# A helical minibinder against 6-carboxy-5,6,7,8-tetrahydropterin synthase

The starting design is a 67-residue minibinder that rests mainly on its third helix, with support from its second. Its target is bacterial 6-carboxy-5,6,7,8-tetrahydropterin synthase.

Target sequence: MFEAQVRVPLSFSHRLEGFGSESQKVHEHTWDVAVTLATAALDQRGASVDFVGLKKDLAELLEPYQGKFLNDCEAFHELQPTAERIAIWVAEKLEKTYPGLIRAVTVGTGEEWARFILEGS

Starting binder sequence: SLEALARQVIARFPRREGESREEYLDRLYDQMKEALRAAGYFADPENENRAYNAYFRGMRLLRRMLA

Helix 3 of the binder lies across a target helix carrying R85 through K96, a strand containing F116, and the adjoining loops. Helix 2 reaches the target's E92 and K96. All structures and binding outcomes described here come from computation, and none has been measured.

Each mutant is built from the best design so far, called the reference, and compared with it. Substitutions always name binder residues.

## The middle of helix 3 and its surroundings

F56K replaces a phenylalanine that nestles among the target's A91, E92, E95, F116 and L118. Of the two designs, the reference is predicted to be by far the better binder, and it is kept. The mutant cannot be placed on the target with confidence. Although lysine might seem suited to the nearby glutamates, it probably makes a poor substitute for a ring that covers nonpolar surface.

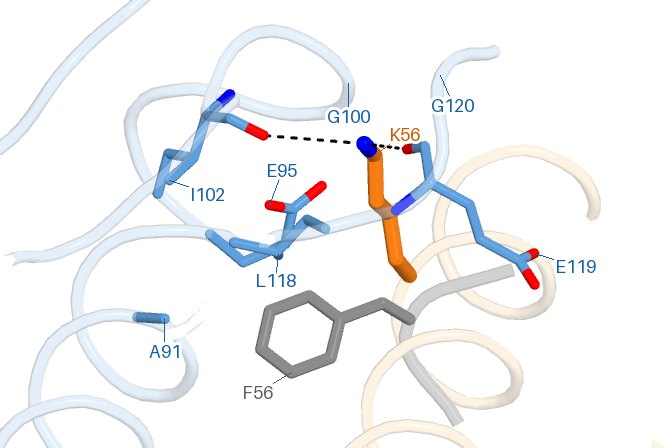
F56K near the target's A91, E95 and L118, with the old side chain gray, the new one orange and target residues blue. In every panel, a dashed line is a polar contact in that particular model; the text counts only contacts that most of the models share.

R60L removes an arginine that lies against the target's E95 and G100, forms a salt bridge with E95 and hydrogen-bonds to the backbone of I102. In the prediction, it renders the binder far less sticky, so R60 stays. No reliable bound arrangement emerges. Leucine has neither a charge nor a side-chain hydrogen-bond donor, which likely explains the loss.

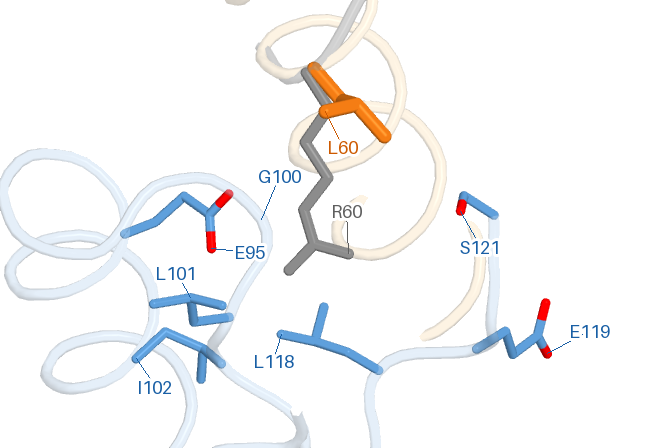
R60L, with the mutant laid onto the earlier design's pose, near the target's E95, G100 and I102.

D26Q+Y52V+M59K alters a salt bridge to the target's K96, a ring resting on its I88 and F116, and a methionine touching its E95. The computed effect is to reduce binding, and the reference stands. The mutant's placement is uncertain. Lost charge pairing or reduced nonpolar coverage could be responsible, but the substitutions cannot be judged separately here.

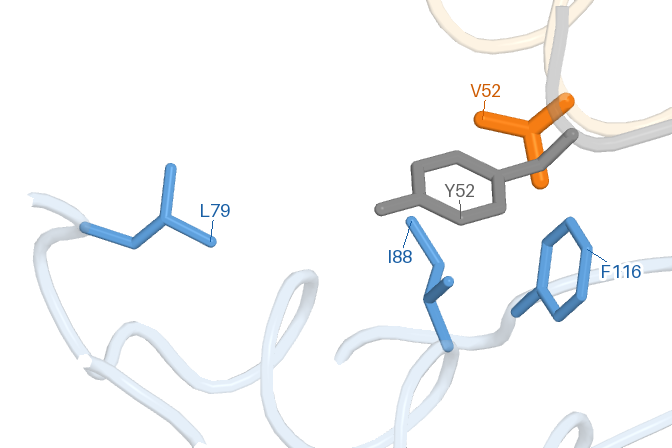
Y52V beside the target's L79, I88 and F116.

A38M enlarges a helix 2 residue that has no lasting contact with the target. The model estimates that binding is about unchanged, and A38 is retained. Methionine makes no lasting contact either, so the added bulk presumably has nothing on the target to grip.

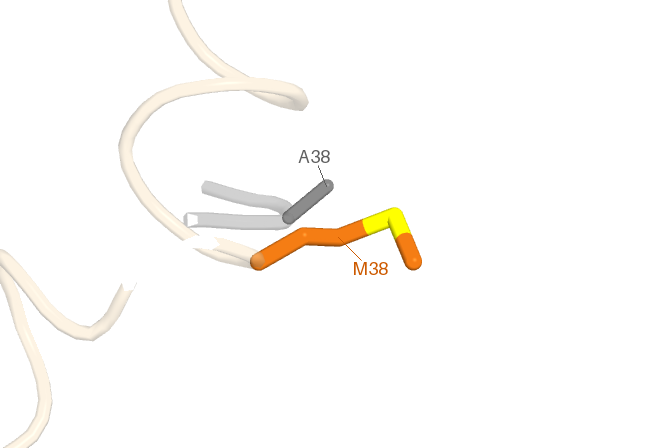
A38M, with no target residue near enough to be drawn.

F56Q puts a neutral amide in place of the ring that sits between the target's helix and its F116 and L118. The reference is again the better predicted binder by a wide margin, and remains in place. The model finds no convincing way to dock the mutant. Since glutamine is uncharged, lysine's charge is unlikely to be the whole explanation at this position.

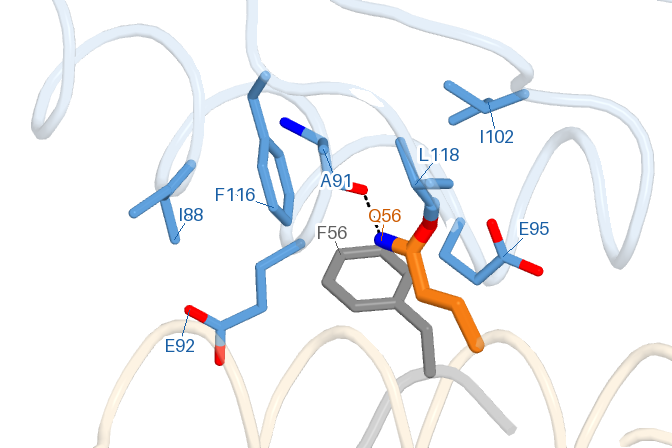
F56Q among the target's A91, E92, E95, F116 and L118.

F56Y keeps that ring, which touches the target's A91, F116 and L118 among others, and adds a hydroxyl. The modelled binder becomes much less sticky, so the substitution is dropped. Its position on the target is again unresolved. The site may lack room or a hydrogen-bonding partner for the hydroxyl. Together, these mutants suggest a need for a closely fitting, wholly nonpolar side chain.

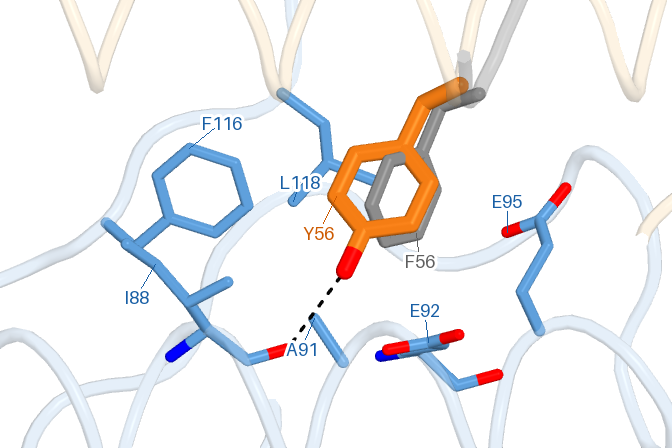
F56Y among the target's I88, A91, E92, F116 and L118.

## Along the edges of the contact surface

R63F changes an arginine, toward the C-terminal end of helix 3, that leans on the target's P99. Its predicted effect is to improve binding, and this mutant becomes the reference. F63 touches the same proline. Aromatic rings stack well against proline, and a flat, uncharged face probably suits this spot better than a flexible, charged chain.

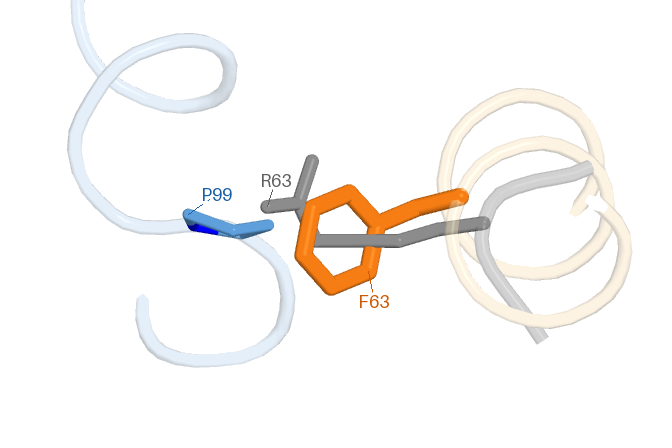
R63F next to the target's P99.

Y52L exchanges the tyrosine lying on the target's I88 and F116 for an aliphatic residue. The model estimates little change in binding, and Y52 is kept. Leucine reaches both of the same partners. This patch appears to accept a sizeable hydrophobic side chain without requiring a ring.

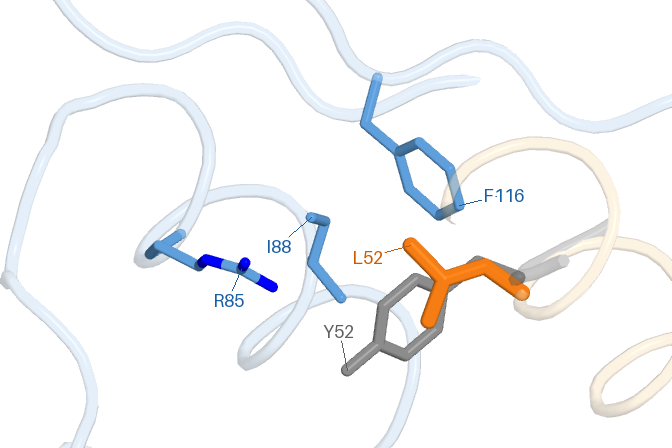
Y52L beside the target's R85, I88 and F116.

S1N+K33G+N53Q changes three separate sites. S1 has no persistent target contact, and K33 forms a salt bridge with the target's E92. N53 touches the target's L118 and E119 and, in the current reference, hydrogen-bonds to the backbone of I117 and E119. Of the two designs, the mutant is the better predicted binder, and all three substitutions are carried forward.

Neither N1 nor G33 engages the target. Q53 keeps both backbone hydrogen bonds and the packing on E119, but leaves L118. Elsewhere, the binder's Y52 gains a hydrogen bond to the target's R85, and M59 now meets the target's K96. The binder may settle a little differently, but no single substitution can be credited. The K33 salt bridge seems dispensable in this combination.

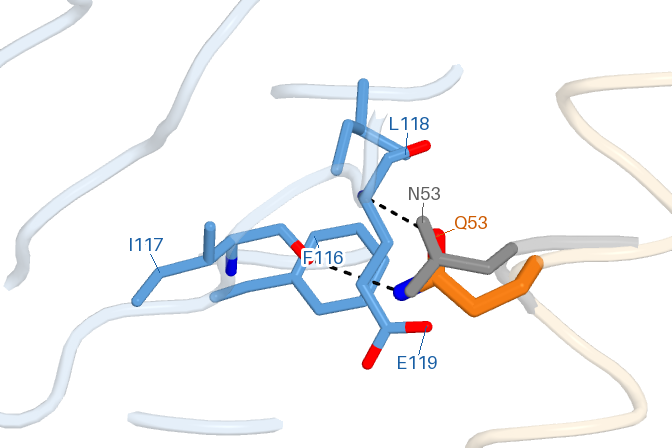
N53Q alongside the target's F116, I117, L118 and E119.

A38R places a long, positive side chain at the helix 2 position that makes no regular contact with the target. It leaves the modelled binder about as sticky as before and is not adopted. Arginine, like methionine, finds no stable partner, suggesting that position 38 lies outside the interface.

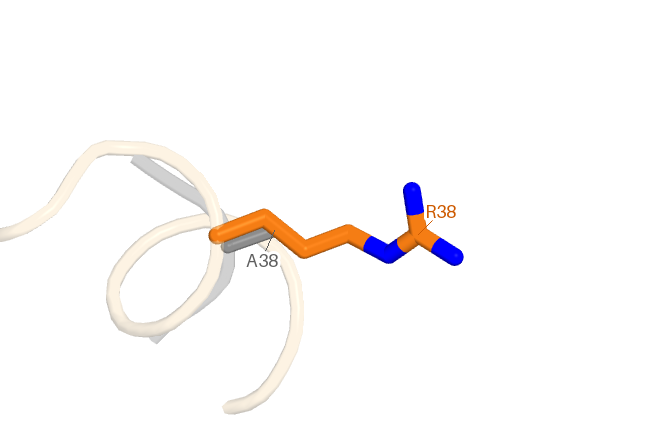
A38R, with no target residue within drawing distance.

## The target's strand and its neighboring helix

Q53Y replaces the amide that hydrogen-bonds to the backbone of the target's I117 and E119. Its computed effect is to reduce binding sharply, so Q53 remains. Tyrosine keeps a bond to I117 and packs against F116, but loses E119, while the binder's M59 parts from the target's K96. An amide can donate and accept hydrogen bonds through separate atoms, which probably matches this stretch of backbone better than a hydroxyl on a bulky ring.

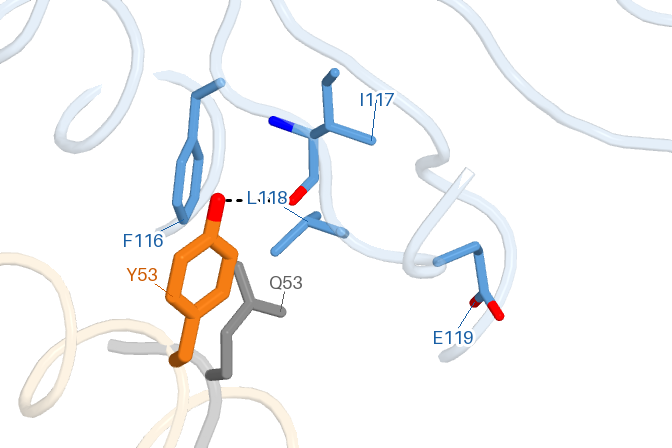
Q53Y alongside the target's F116, I117, L118 and E119.

E48L+F56L+R60I puts aliphatic residues in place of the glutamate paired with the target's R85, the central phenylalanine, and the arginine holding the target's E95 and I102. The model estimates greatly diminished binding, and the reference is unchanged. No trustworthy complex is obtained. The earlier single mutants make positions 56 and 60 the likely causes, although this combination does not test any of its parts alone.

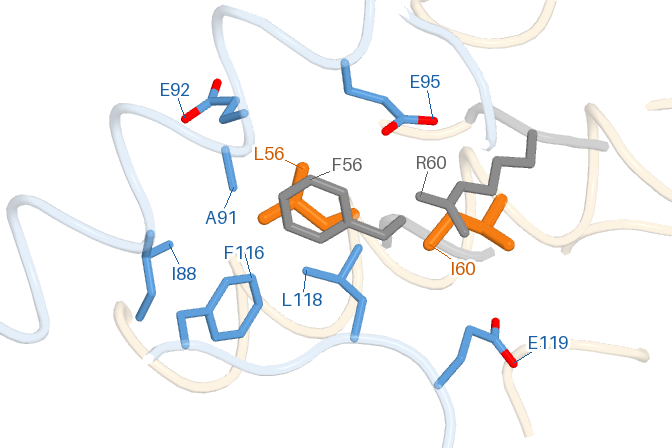
F56L and R60I near the target's A91, E92, E95, F116 and L118.

E48Q+N49H+F63G alters the salt bridge to the target's R85, a hydrogen bond from N49 to the target's E119, and the ring on the target's P99. The reference is much the better predicted binder and is retained.

Q48 and G63 make no sustained target contact, and H49 bonds to the target's I117 backbone instead of E119. The binder's D26 now packs against the target's K96 while M59 loses it, and the binder's D30 comes close to the target's like-charged E92. Glycine both uncovers the proline and tends to destabilize helices, making it a plausible cause, but the blame cannot be apportioned.

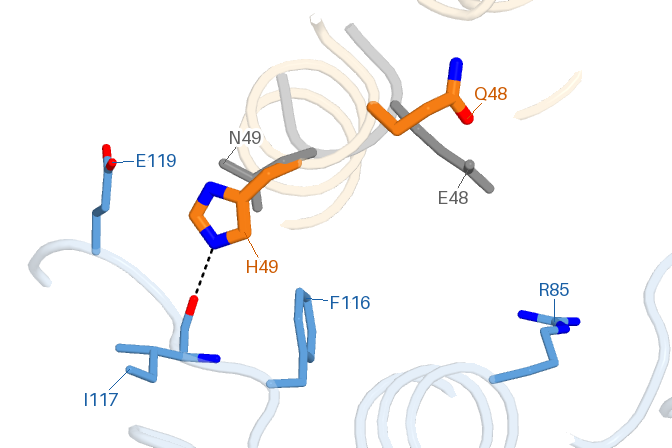
N49H and E48Q near the target's R85, F116, I117 and E119.

## Charged and polar contacts at the rim

D26S removes the helix 2 carboxylate that forms a salt bridge with the target's K96. The mutant is predicted to be less sticky, and D26 is kept. Serine only grazes K96. The binder's D30 takes over the salt bridge, while M59 loses its contact with that lysine. An acid at position 26 may hold K96 where the methionine can also reach it, a role that D30 apparently does not fill.

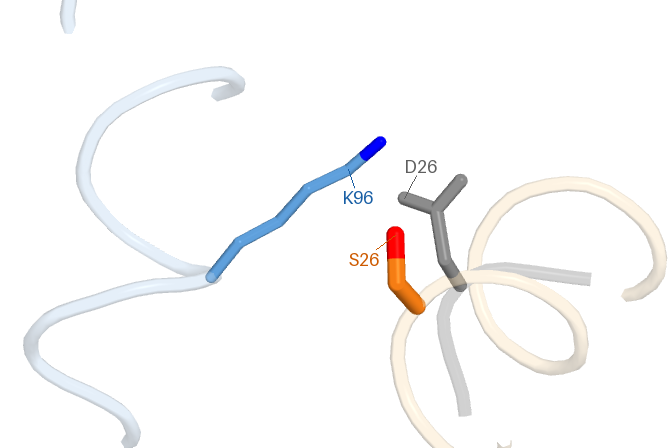
D26S beside the target's K96.

E48A removes another carboxylate, the one paired with the target's R85. Its predicted effect is to improve binding, and the mutant becomes the reference. Alanine makes no lasting target contact, so the contacts do not explain the gain. An exposed salt bridge may contribute little, and alanine may help stabilize helix 3. On that reading, the mutants containing E48L and E48Q probably suffered from their other substitutions.

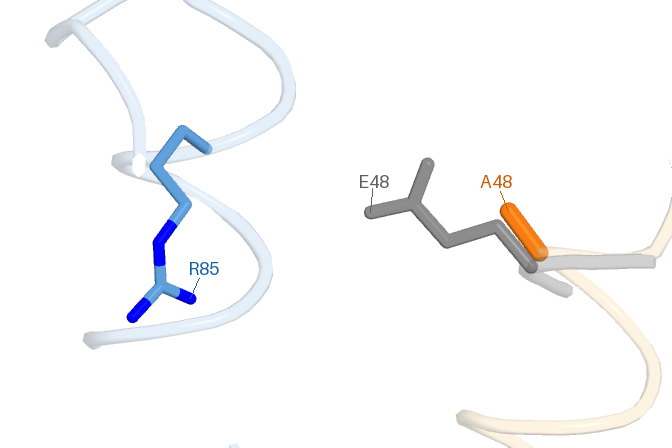
E48A near the target's R85.

Q53Y, now in the A48 background, again replaces the glutamine that bonds to the backbone of the target's I117 and E119. The model estimates a large loss of binding, and the reference stands. Y53 retains only the bond to I117. The binder's R60 picks up a hydrogen bond to the target's E119 backbone, but M59 again loses the target's K96. Similar results in both backgrounds support the inference that this site prefers an amide.

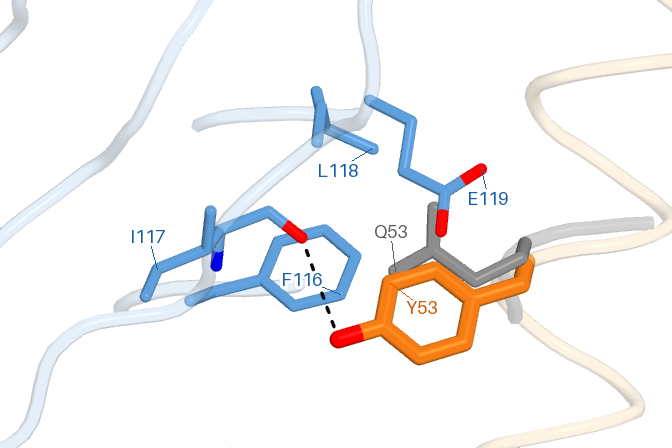
Q53Y in the A48 background, alongside the target's F116, I117, L118 and E119.

## What this target wants from a binder

The best design overall is S1N+K33G+E48A+N53Q+R63F. It is predicted to bind far better than the starting design, and its interface is modelled with confidence.

Final binder sequence: NLEALARQVIARFPRREGESREEYLDRLYDQMGEALRAAGYFADPENANRAYQAYFRGMRLLFRMLA

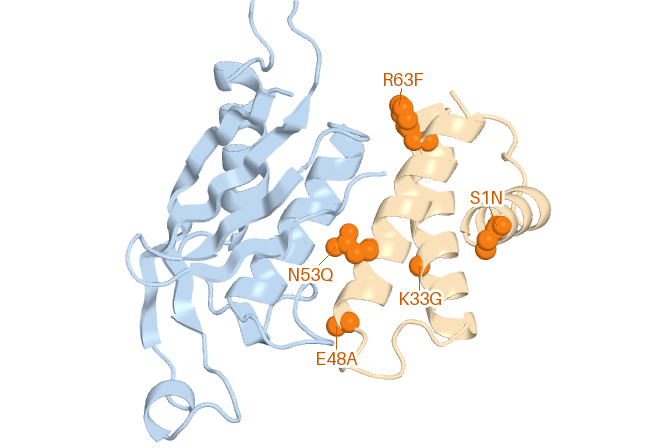
The whole final complex, with the target pale blue, the binder pale orange and the side chains that differ from the start as orange spheres.

The predictions favor an interface centered on two binder residues. Position 56 calls for phenylalanine, seated among the target's A91, E92, E95, F116 and L118. Position 60 calls for arginine, which reaches both the target's E95 and its I102 backbone.

Around them, the predictions favor an aromatic ring at 63 against the target's P99, and an amide at 53 along the backbone of its I117 and E119. Position 52 accepts tyrosine or leucine over the target's I88 and F116, and an acid is preferred at 26 to meet its K96. The final model also sets the binder's Y29 and M59 against the target's K96, Y55 against its E92, and N49 and R57 against its E119, though none of these was tested alone.

The predictions argue against charged or polar side chains at 56, even tyrosine, and against leucine at 60, tyrosine at 53 and serine at 26. Added bulk or charge at 38 brings no predicted benefit. Salt bridges have to be judged individually: the favored design keeps those from D26 and R60, does without the one from K33, and is predicted to bind better with alanine than with glutamate at 48.